# Designing an antibody Fv against an Arcobacteraceae helix-turn-helix transcriptional regulator

Target: MSNINNTQKLLRANQVAKYLGIGLSTVWLYAKQGKITPIKLSHRVTAFYLDEINKKFGIDEVEKSLNGGAL

Starting design, with heavy chain (HC) and light chain (LC) each numbered sequentially: VH: EVQLVQSGGGLVKPGGSLRLSCAASGITISDDSMSWVRQAPGKGLEWVSVIHKDGDIDYADSVKGRFTISRDNSKNTLYLQMNSLRAEDTAVYYCARAEDIGGVITELDYWGQGTLVTVSS VL: DIQMTQSPSSLSASVGDRVTITCRASQSSDYPLNWYQQKPGKAPKLLIYAASQLQSGVPSRFSGSGSETEFTLTISSLHPDDFATYYCQQGYEDGEITFGQGTKVEIK

Co-folded model of the target and the binder:
Amino acid sequence: MSNINNTQKLLRANQVAKYLGIGLSTVWLYAKQGKITPIKLSHRVTAFYLDEINKKFGIDEVEKSLNGGAL
Amino acid sequence: EVQLVQSGGGLVKPGGSLRLSCAASGITISDDSMSWVRQAPGKGLEWVSVIHKDGDIDYADSVKGRFTISRDNSKNTLYLQMNSLRAEDTAVYYCARAEDIGGVITELDYWGQGTLVTVSS
Amino acid sequence: DIQMTQSPSSLSASVGDRVTITCRASQSSDYPLNWYQQKPGKAPKLLIYAASQLQSGVPSRFSGSGSETEFTLTISSLHPDDFATYYCQQGYEDGEITFGQGTKVEIK
């Protein structure tokens, strides 16, 4: 348990694609290039930290509040 | 340069066993995900098994319980132990290195030369 | 339980023709789609990864596109060296790796 419990969310690759307005293949390309960090949660389950995505793409707090709704 | 050199194929009767080998150079098998893919004569490619770099293993339903993927890191060699062989297991078997992104297997970027396994009475 | 269906299963074309091969998945996947070329008696060779990215050493006449359930491999101008069978392949969230049934390209 860490301070990320407050509002940190995990996104699956298709949610990242929707959130950033990019293709799903581009999400995996960015992961391959190290531009975003894939996290293996368990066997066959990989996700991405929303906070990392916001930071690396310069997305402010307003965009974080929209993560449940869509891009 | 990456090379995957395969051996261990041959003719075997139904119910028999074979072990296929895939010796790697230019990569370290313990650091990579590795896969077996087969191709029956005149047919397409069929995935068989993968061993992930973290040691997780997946099998196609058609081979579960009969085939075992493993590796020997000291020999930099991937293995496929095939038991209870059936006529439908007749195929050319390829080993391949799999790109692994956060535990997701994506593309198979290096392939061995293939090894024929024939299961026939 | 994803099935990958390629269209056509085979085709004949002339040198210089534009060739298009379609791969359709029975359902969407979170995982990238790849294309492989296989010549008779040889191992498959990775051609395109992540739907549209050209593997190193692959000629620029090859291109890939598509998303979700429908993907396309295009050869803009067919060369004699492109006489081969082409496979699409995708990972799947349950750990399965699935190939299309293949498309054989024959040069007339």
């Amino acid at each position: 348990m860490s301070n990320i419990n407050n509002t940190q969310k995990l996104l699956r690759a298709n949610q990242v694609a929707k959130y950033l307005g990019i293709g799903l293949s581009t999400v995996w390309l960015y992961a391959k290039q190290g531009k975003i960090t894939p996290i293996k949660l368990s066997h066959r389950v990989t996700a991405f930290y929303l906070d990392e995505i916001n930071k690396k793409f310069g997305i402010d707090e307003v965009e974080k509040s929209l993560n449940g709704g869509a891009l | 340069e990456v090379q995957l050199v395969q051996s261990g194929g041959g003719l075997v009767k139904p119910g028999g066993s074979l072990r296929l080998s895939c010796a790697a150079s230019g990569i370290t098998i313990s650091d990579d995900s590795m896969s077996w893919v087969r191709q029956a004569p005149g047919k397409g490619l069929e995935w068989v098994s993968v061993i992930h770099k973290d040691g997780d293993i997946d099998y196609a339903d058609s081979v579960k319980g009969r085939f075992t993927i493993s590796r020997d890191n000291s020999k930099n060699t991937l293995y496929l132990q095939m038991n209870s062989l059936r006529a439908e297991d007749t195929a050319v078997y390829y080993c391949a290195r799999a790109e692994d992104i956060g535990g997701v297997i994506t593309e198979l970027d290096y392939w061995g030369q293939g090894t024929l396994v024939t299961v026939s009475s | 339980d994803i099935q990958m269906t390629q269209s056509p299963s085979s085709l004949s074309a002339s040198v210089g023709d534009r060739v298009t091969i379609t791969c359709r998945a029975s359902q969407s996947s979170d995982y990238p789609l790849n294309w492989y070329q296989q010549k008779p008696g040889k191992a498959p060779k990775l051609l395109i990864y992540a739907a549209s990215q050209l593997q190193s050493g692959v000629p620029s006449r090859f291109s890939g596109s598509g998303s979700e359930t429908e993907f396309t491999l295009t050869i803009s101008s067919l060369h004699p060296d492109d006489f081969a069978t082409y496979y699409c392949q995708q990972g799947y969230e349950d750990g399965e790796i699935t190939f299309g049934q293949g498309t054989k390209v024959e040069i007339k």

Every structure and change in binding here is a computed prediction, not a measurement.

## The light chain near target R44 and R12

Problem: LC D94 makes a backbone hydrogen bond to target R44. If we introduce LC D94Y, should we expect the binder to improve?

Solution: No, expect no meaningful change. Tyrosine keeps the bond, which needs no particular side chain, and leans against R44, while LC D30 loses its salt bridge to target R12. We keep the starting design.

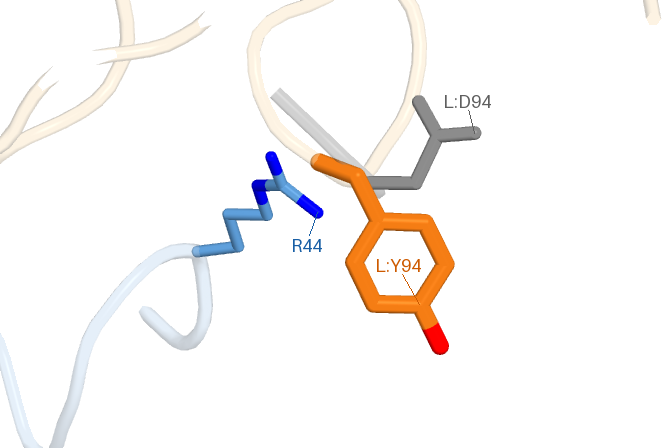
LC D94Y beside target R44, with the old side chain gray, the new one orange and target residues blue. Throughout, dashed lines are the polar contacts of just the one model drawn; a bond that most other predictions lack is treated as absent in the text.

Problem: LC Y31 hydrogen-bonds to the backbone of target R44. Is LC Y31K a help, a hindrance, or neither?

Solution: A predicted help, and this becomes the working design. The contacts do not explain why: the bond disappears and lysine sits near the like charge of target R12. LC D30 gains contact with target L24 but loses its R12 salt bridge.

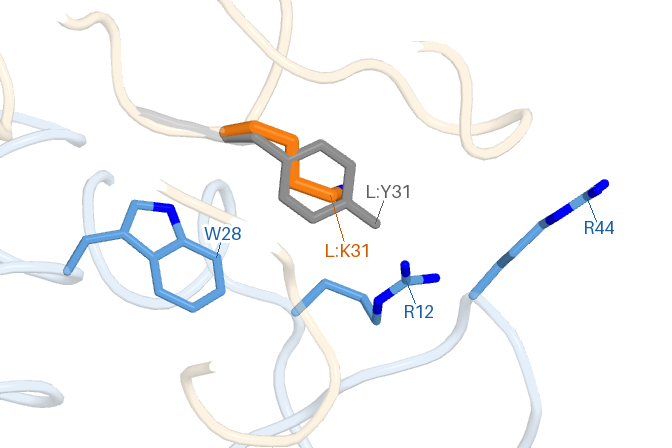
LC Y31K with target R12, W28 and R44.

## Around target K40, H43 and K32

Problem: HC D56 pairs with target K40 and H43, HC D58 with H43 and R44, and HC I101 rests against target W28, A31, K32 and P38. What would you expect from HC D56F, D58N and I101W together?

Solution: Expect much weaker binding; we discard them. The binder shifts, positions 56 and 58 lose steady contact, and tryptophan reaches only K32. Removing acids from a basic patch and adding bulk at 101 could each contribute.

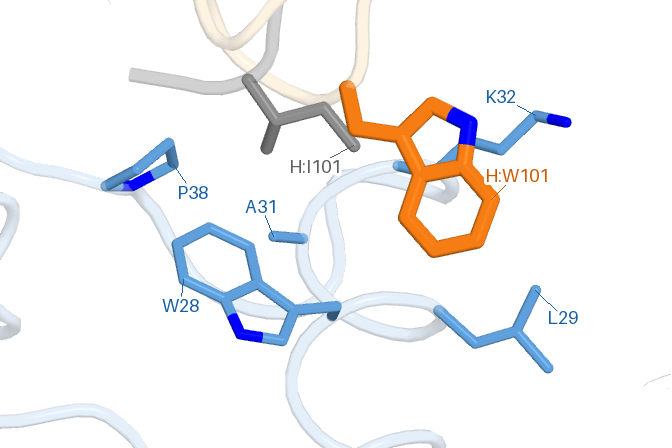
HC I101W with target W28, A31, K32 and P38.

Problem: LC D30 touches target L24 and makes a backbone hydrogen bond to target W28. Should we expect LC D30L to improve binding?

Solution: No, expect little change, so aspartate stays. Leucine keeps the backbone bond and touches target N14 instead. Nearby contacts rearrange, but the acid itself appears dispensable.

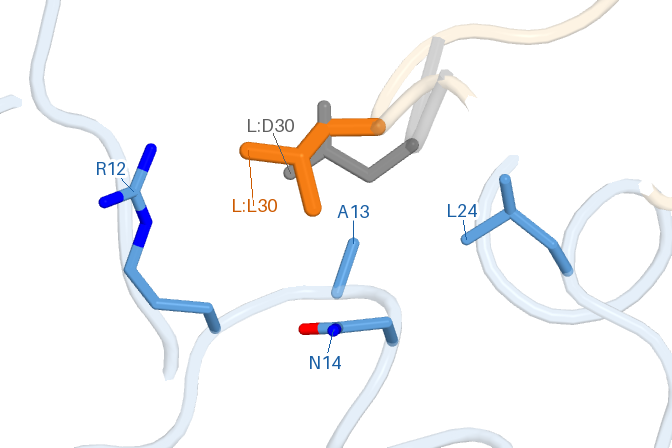
LC D30L with target R12, A13, N14 and L24.

Problem: HC H52 grazes target K40 and H43, LC Y49 lies against target K32, and LC D94 bonds to target R44 through the backbone. What is your verdict on HC H52F with LC Y49L and D94S?

Solution: Neither help nor hindrance is predicted, and none is kept. Serine preserves the backbone bond, while phenylalanine only brushes K40 and leucine K32. HC D54 loses its K40 salt bridge as LC D30 regains one with target R12, so gains and losses may cancel.

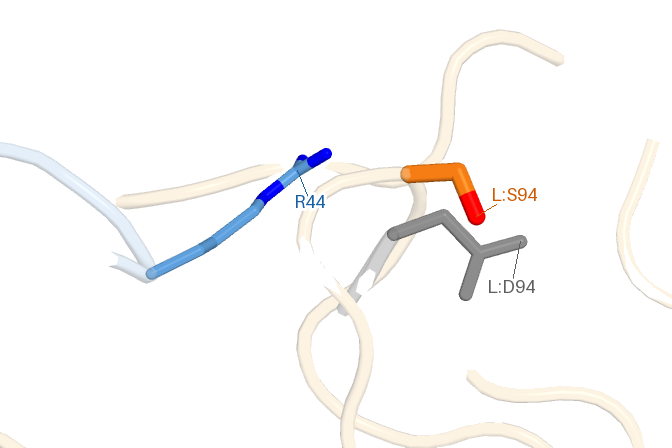
LC D94S beside target R44.

Problem: The working design still has the framework residue LC Y49 against target K32. What would you expect from LC Y49L alone?

Solution: Expect weaker binding, so tyrosine stays. Leucine still meets K32, but an aromatic face probably suits lysine's long chain and positive tip better. The accompanying substitutions may have masked this cost in the previous design.

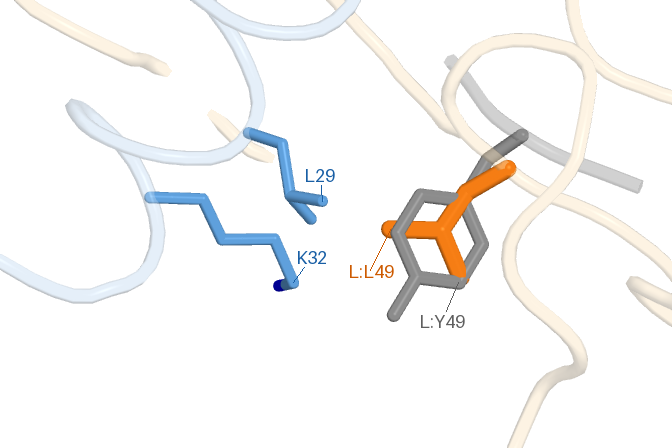
LC Y49L with target L29 and K32.

Problem: HC D54 and D56 both form salt bridges with target K40, and D56 also touches and hydrogen-bonds to target H43. If we introduce HC D54T and D56Q, should the binder improve?

Solution: No, expect a decline; both aspartates stay. Glutamine keeps the H43 bond, but threonine makes no lasting contact and the K40 bridges vanish. Despite new light-chain contacts elsewhere, neutral polar groups seem poor replacements for charge here.

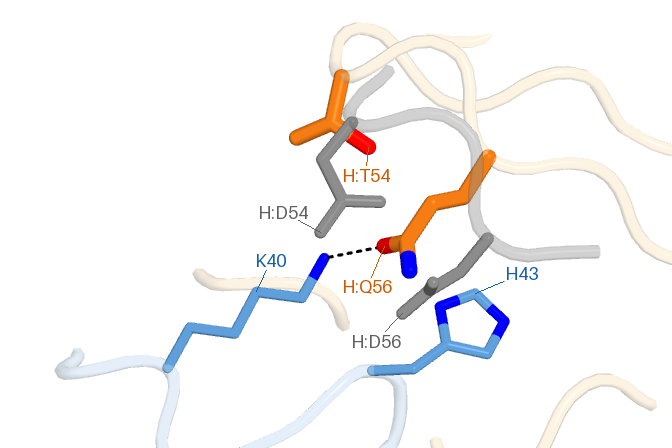
HC D54T and D56Q with target K40 and H43.

## CDR-H3 beside target W28 and T46

Problem: HC V104 nestles against target W28 and T46. Would HC V104F help, hinder, or do neither?

Solution: It is predicted to be a large hindrance and is dropped. Phenylalanine loses W28 and only skims T46, which suggests too little room for a ring.

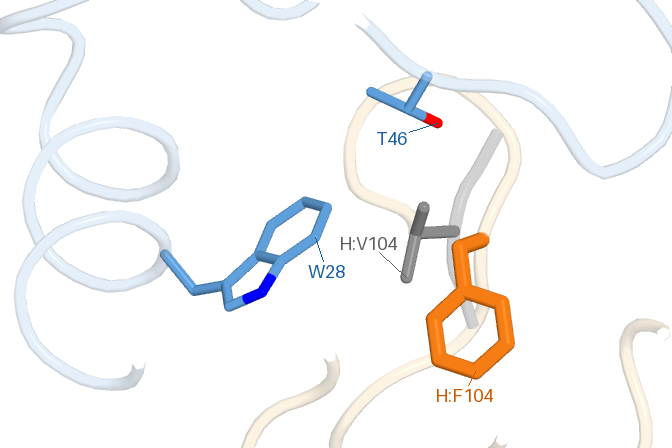
HC V104F with target W28 and T46.

Problem: HC S33 has no steady target contact, while HC I101 touches target W28, A31, K32 and P38. What would you expect from HC S33A with I101L?

Solution: Expect stronger binding; both join the working design. Alanine stays off the target, leucine keeps all those neighbours except P38, and HC E99 gains a salt bridge to K32. Leucine's different branching may suit this largely nonpolar patch, but we cannot divide the credit.

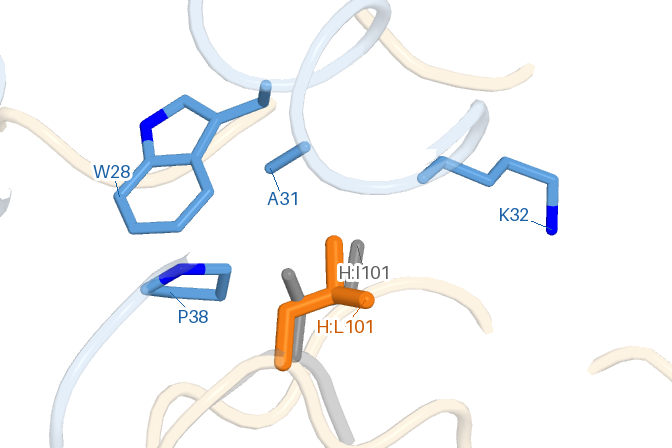
HC I101L with target W28, A31, K32 and P38.

Problem: HC L101 now lies against target W28, A31 and K32, and HC E107 forms a salt bridge with K32. Should we expect improvement from HC L101F with E107R?

Solution: No, expect a decline, and neither is kept. Phenylalanine retains only K32, while arginine puts positive charge beside that same lysine. Repulsion and poorer fit are both plausible causes.

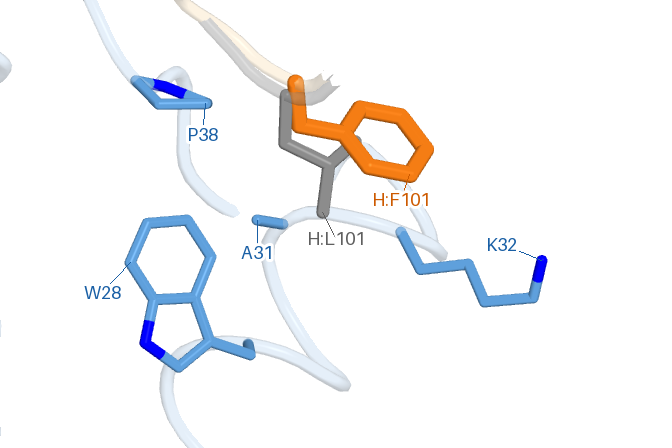
HC L101F with target W28, A31, K32 and P38.

Problem: HC V104 touches target W28 and T46, whereas HC D100 and L108 make no steady contact. What is your verdict on HC D100E, V104A and L108F together?

Solution: A predicted help, and all three carry forward. Positions 100 and 108 remain off the target, and alanine still touches W28. HC L101, G103 and A104 now make backbone hydrogen bonds to T46, replacing one from HC G102, and L101 reaches target P38. A smaller residue at 104 may let the loop settle closer, though its effect is not isolated.

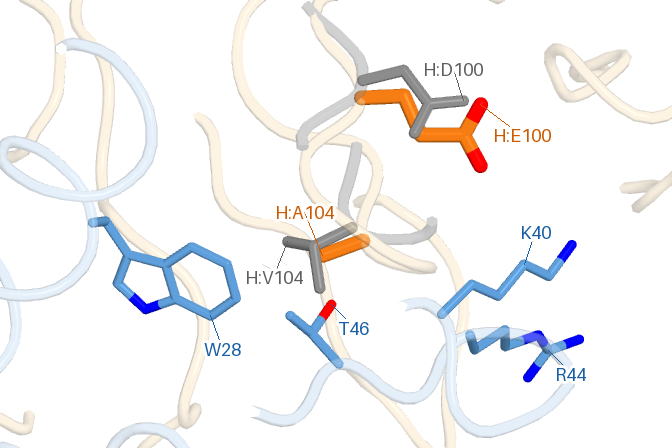
HC V104A and D100E with target W28, K40, R44 and T46.

Problem: HC G103 makes a backbone hydrogen bond to target T46. What would you expect from HC G103E?

Solution: Expect weaker binding, so glycine stays. Glutamate keeps that bond, touches target K40, H43 and R44, forms a salt bridge with K40 and bonds to R44's backbone. Yet HC D56 loses its H43 bond, and LC E93 lets go of target R44 and V45. The new side chain may disrupt established partners, or the loop may need glycine's flexibility.

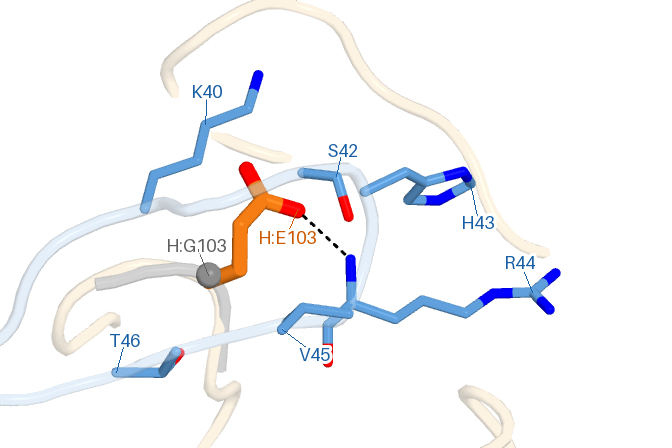
HC G103E with target K40, H43, R44 and T46.

## The target's W28 helix and H43–R44 loop

Problem: LC P32 rests against target W28, and LC A51 grazes target S25. If we introduce LC P32L and A51S, should the binder improve?

Solution: No, expect a steep decline; both are discarded. Leucine touches S25 as well as W28, and serine makes no steady contact. These changes hardly explain so large a loss, though proline's rigidity may help shape the loop.

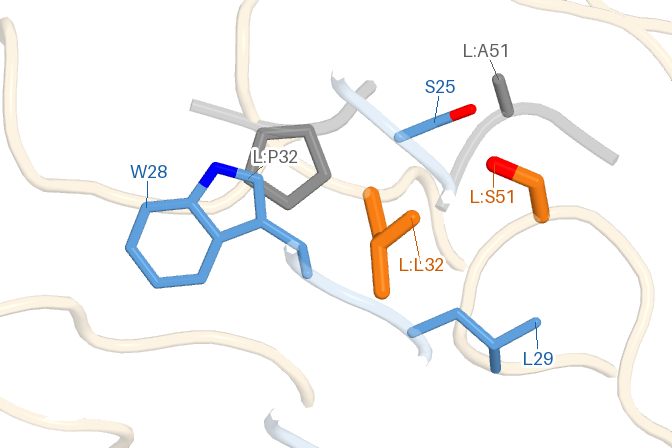
LC P32L and A51S with target S25, W28 and L29.

Problem: HC D58 hydrogen-bonds to target H43 and forms a salt bridge with target R44, which LC G95 just brushes. Do HC D58L and LC G95Y help, hinder, or neither?

Solution: They are predicted to hinder greatly, and we keep neither. Tyrosine lies against H43 and R44 and bonds to R44's backbone, but leucine loses the aspartate's polar interactions, and HC D56 loses its H43 bond. Lost charge pairing, replacing glycine, or both may be responsible.

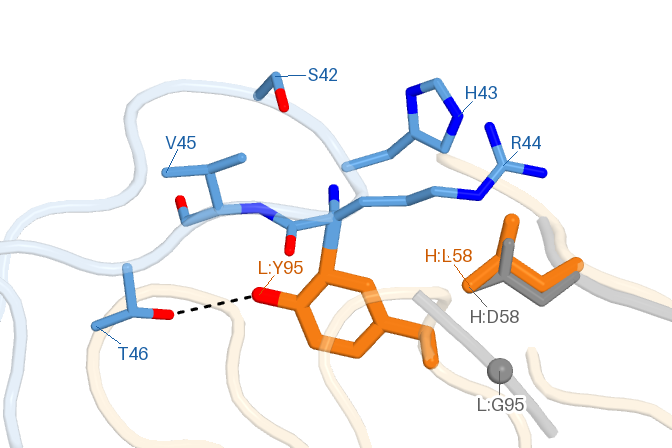
LC G95Y and HC D58L with target H43, R44 and their neighbours, the old binder overlaid on the new pose.

Problem: HC D58 still pairs with target H43 and R44, HC E99 now only grazes target K32, and LC G95 skims R44. What would you expect from HC D58A and E99D with LC G95L?

Solution: Expect far weaker binding; the working design stands. D99 forms a salt bridge with K32, but alanine scarcely reaches R44 and leucine has no steady contact. Every design replacing D58 fares badly, which suggests its charge matters, although none changes it alone.

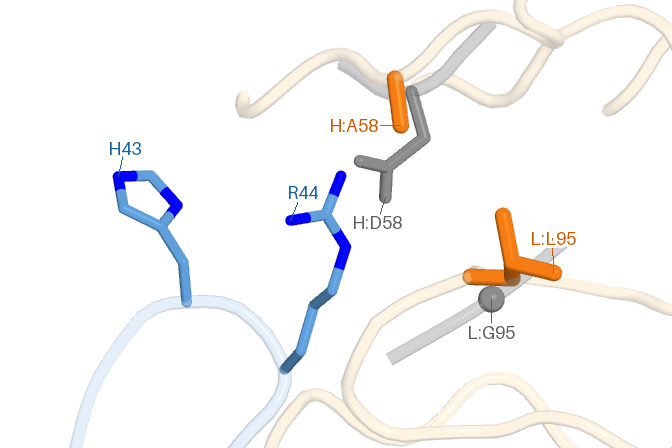
HC D58A and LC G95L with target H43 and R44.

Problem: HC L101 touches target W28, A31, K32 and P38 and makes a backbone hydrogen bond to target T46, while LC Y92 brushes target R44. Should HC L101F with LC Y92M improve binding?

Solution: No, expect a decline, and both are dropped. Phenylalanine keeps leucine's nonpolar contacts but loses the T46 bond, and methionine makes no steady contact. A ring at 101 may displace the backbone, although it is never tried alone.

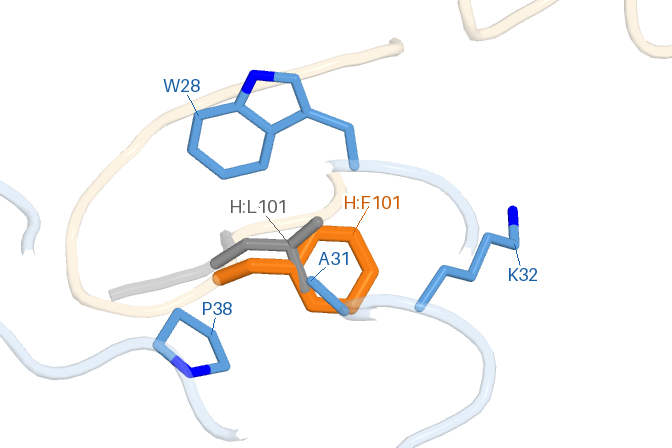
HC L101F with target W28, A31, K32 and P38.

## The whole interface

The best design carries LC Y31K and HC S33A, D100E, I101L, V104A and L108F. It has a confidently modelled interface and is predicted to bind far better than the starting design.

Its sequence: VH: EVQLVQSGGGLVKPGGSLRLSCAASGITISDDAMSWVRQAPGKGLEWVSVIHKDGDIDYADSVKGRFTISRDNSKNTLYLQMNSLRAEDTAVYYCARAEELGGAITEFDYWGQGTLVTVSS VL: DIQMTQSPSSLSASVGDRVTITCRASQSSDKPLNWYQQKPGKAPKLLIYAASQLQSGVPSRFSGSGSETEFTLTISSLHPDDFATYYCQQGYEDGEITFGQGTKVEIK

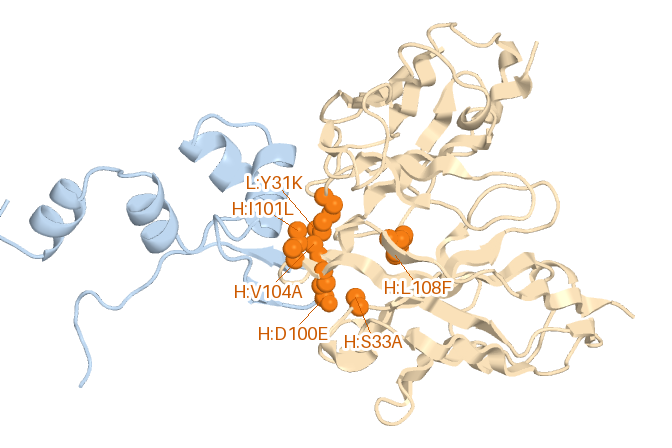
The final complex, with the target pale blue, the binder pale orange and side chains that differ from the start as orange spheres.

The predictions favor acids facing this target's basic residues: HC D54 and D56 at target K40, HC D58 at target H43 and R44, and HC E107 at target K32, with aromatic LC Y49 alongside. Around target W28 and T46 they favor a compact CDR-H3 whose backbone can hydrogen-bond, with leucine at HC 101, glycine at 103 and alanine at 104. In the light chain they favor lysine over tyrosine at 31, for unclear reasons, and retaining P32 and G95, while positions 30 and 94 appear tolerant.

They argue against rings at HC 101 or 104, neutralizing the CDR-H2 acids, placing arginine at HC 107, and replacing the glycines at HC 103 or LC 95 with large side chains, even when those add contacts. Much of this evidence comes from combined substitutions, so it supports the overall pattern more firmly than any one position.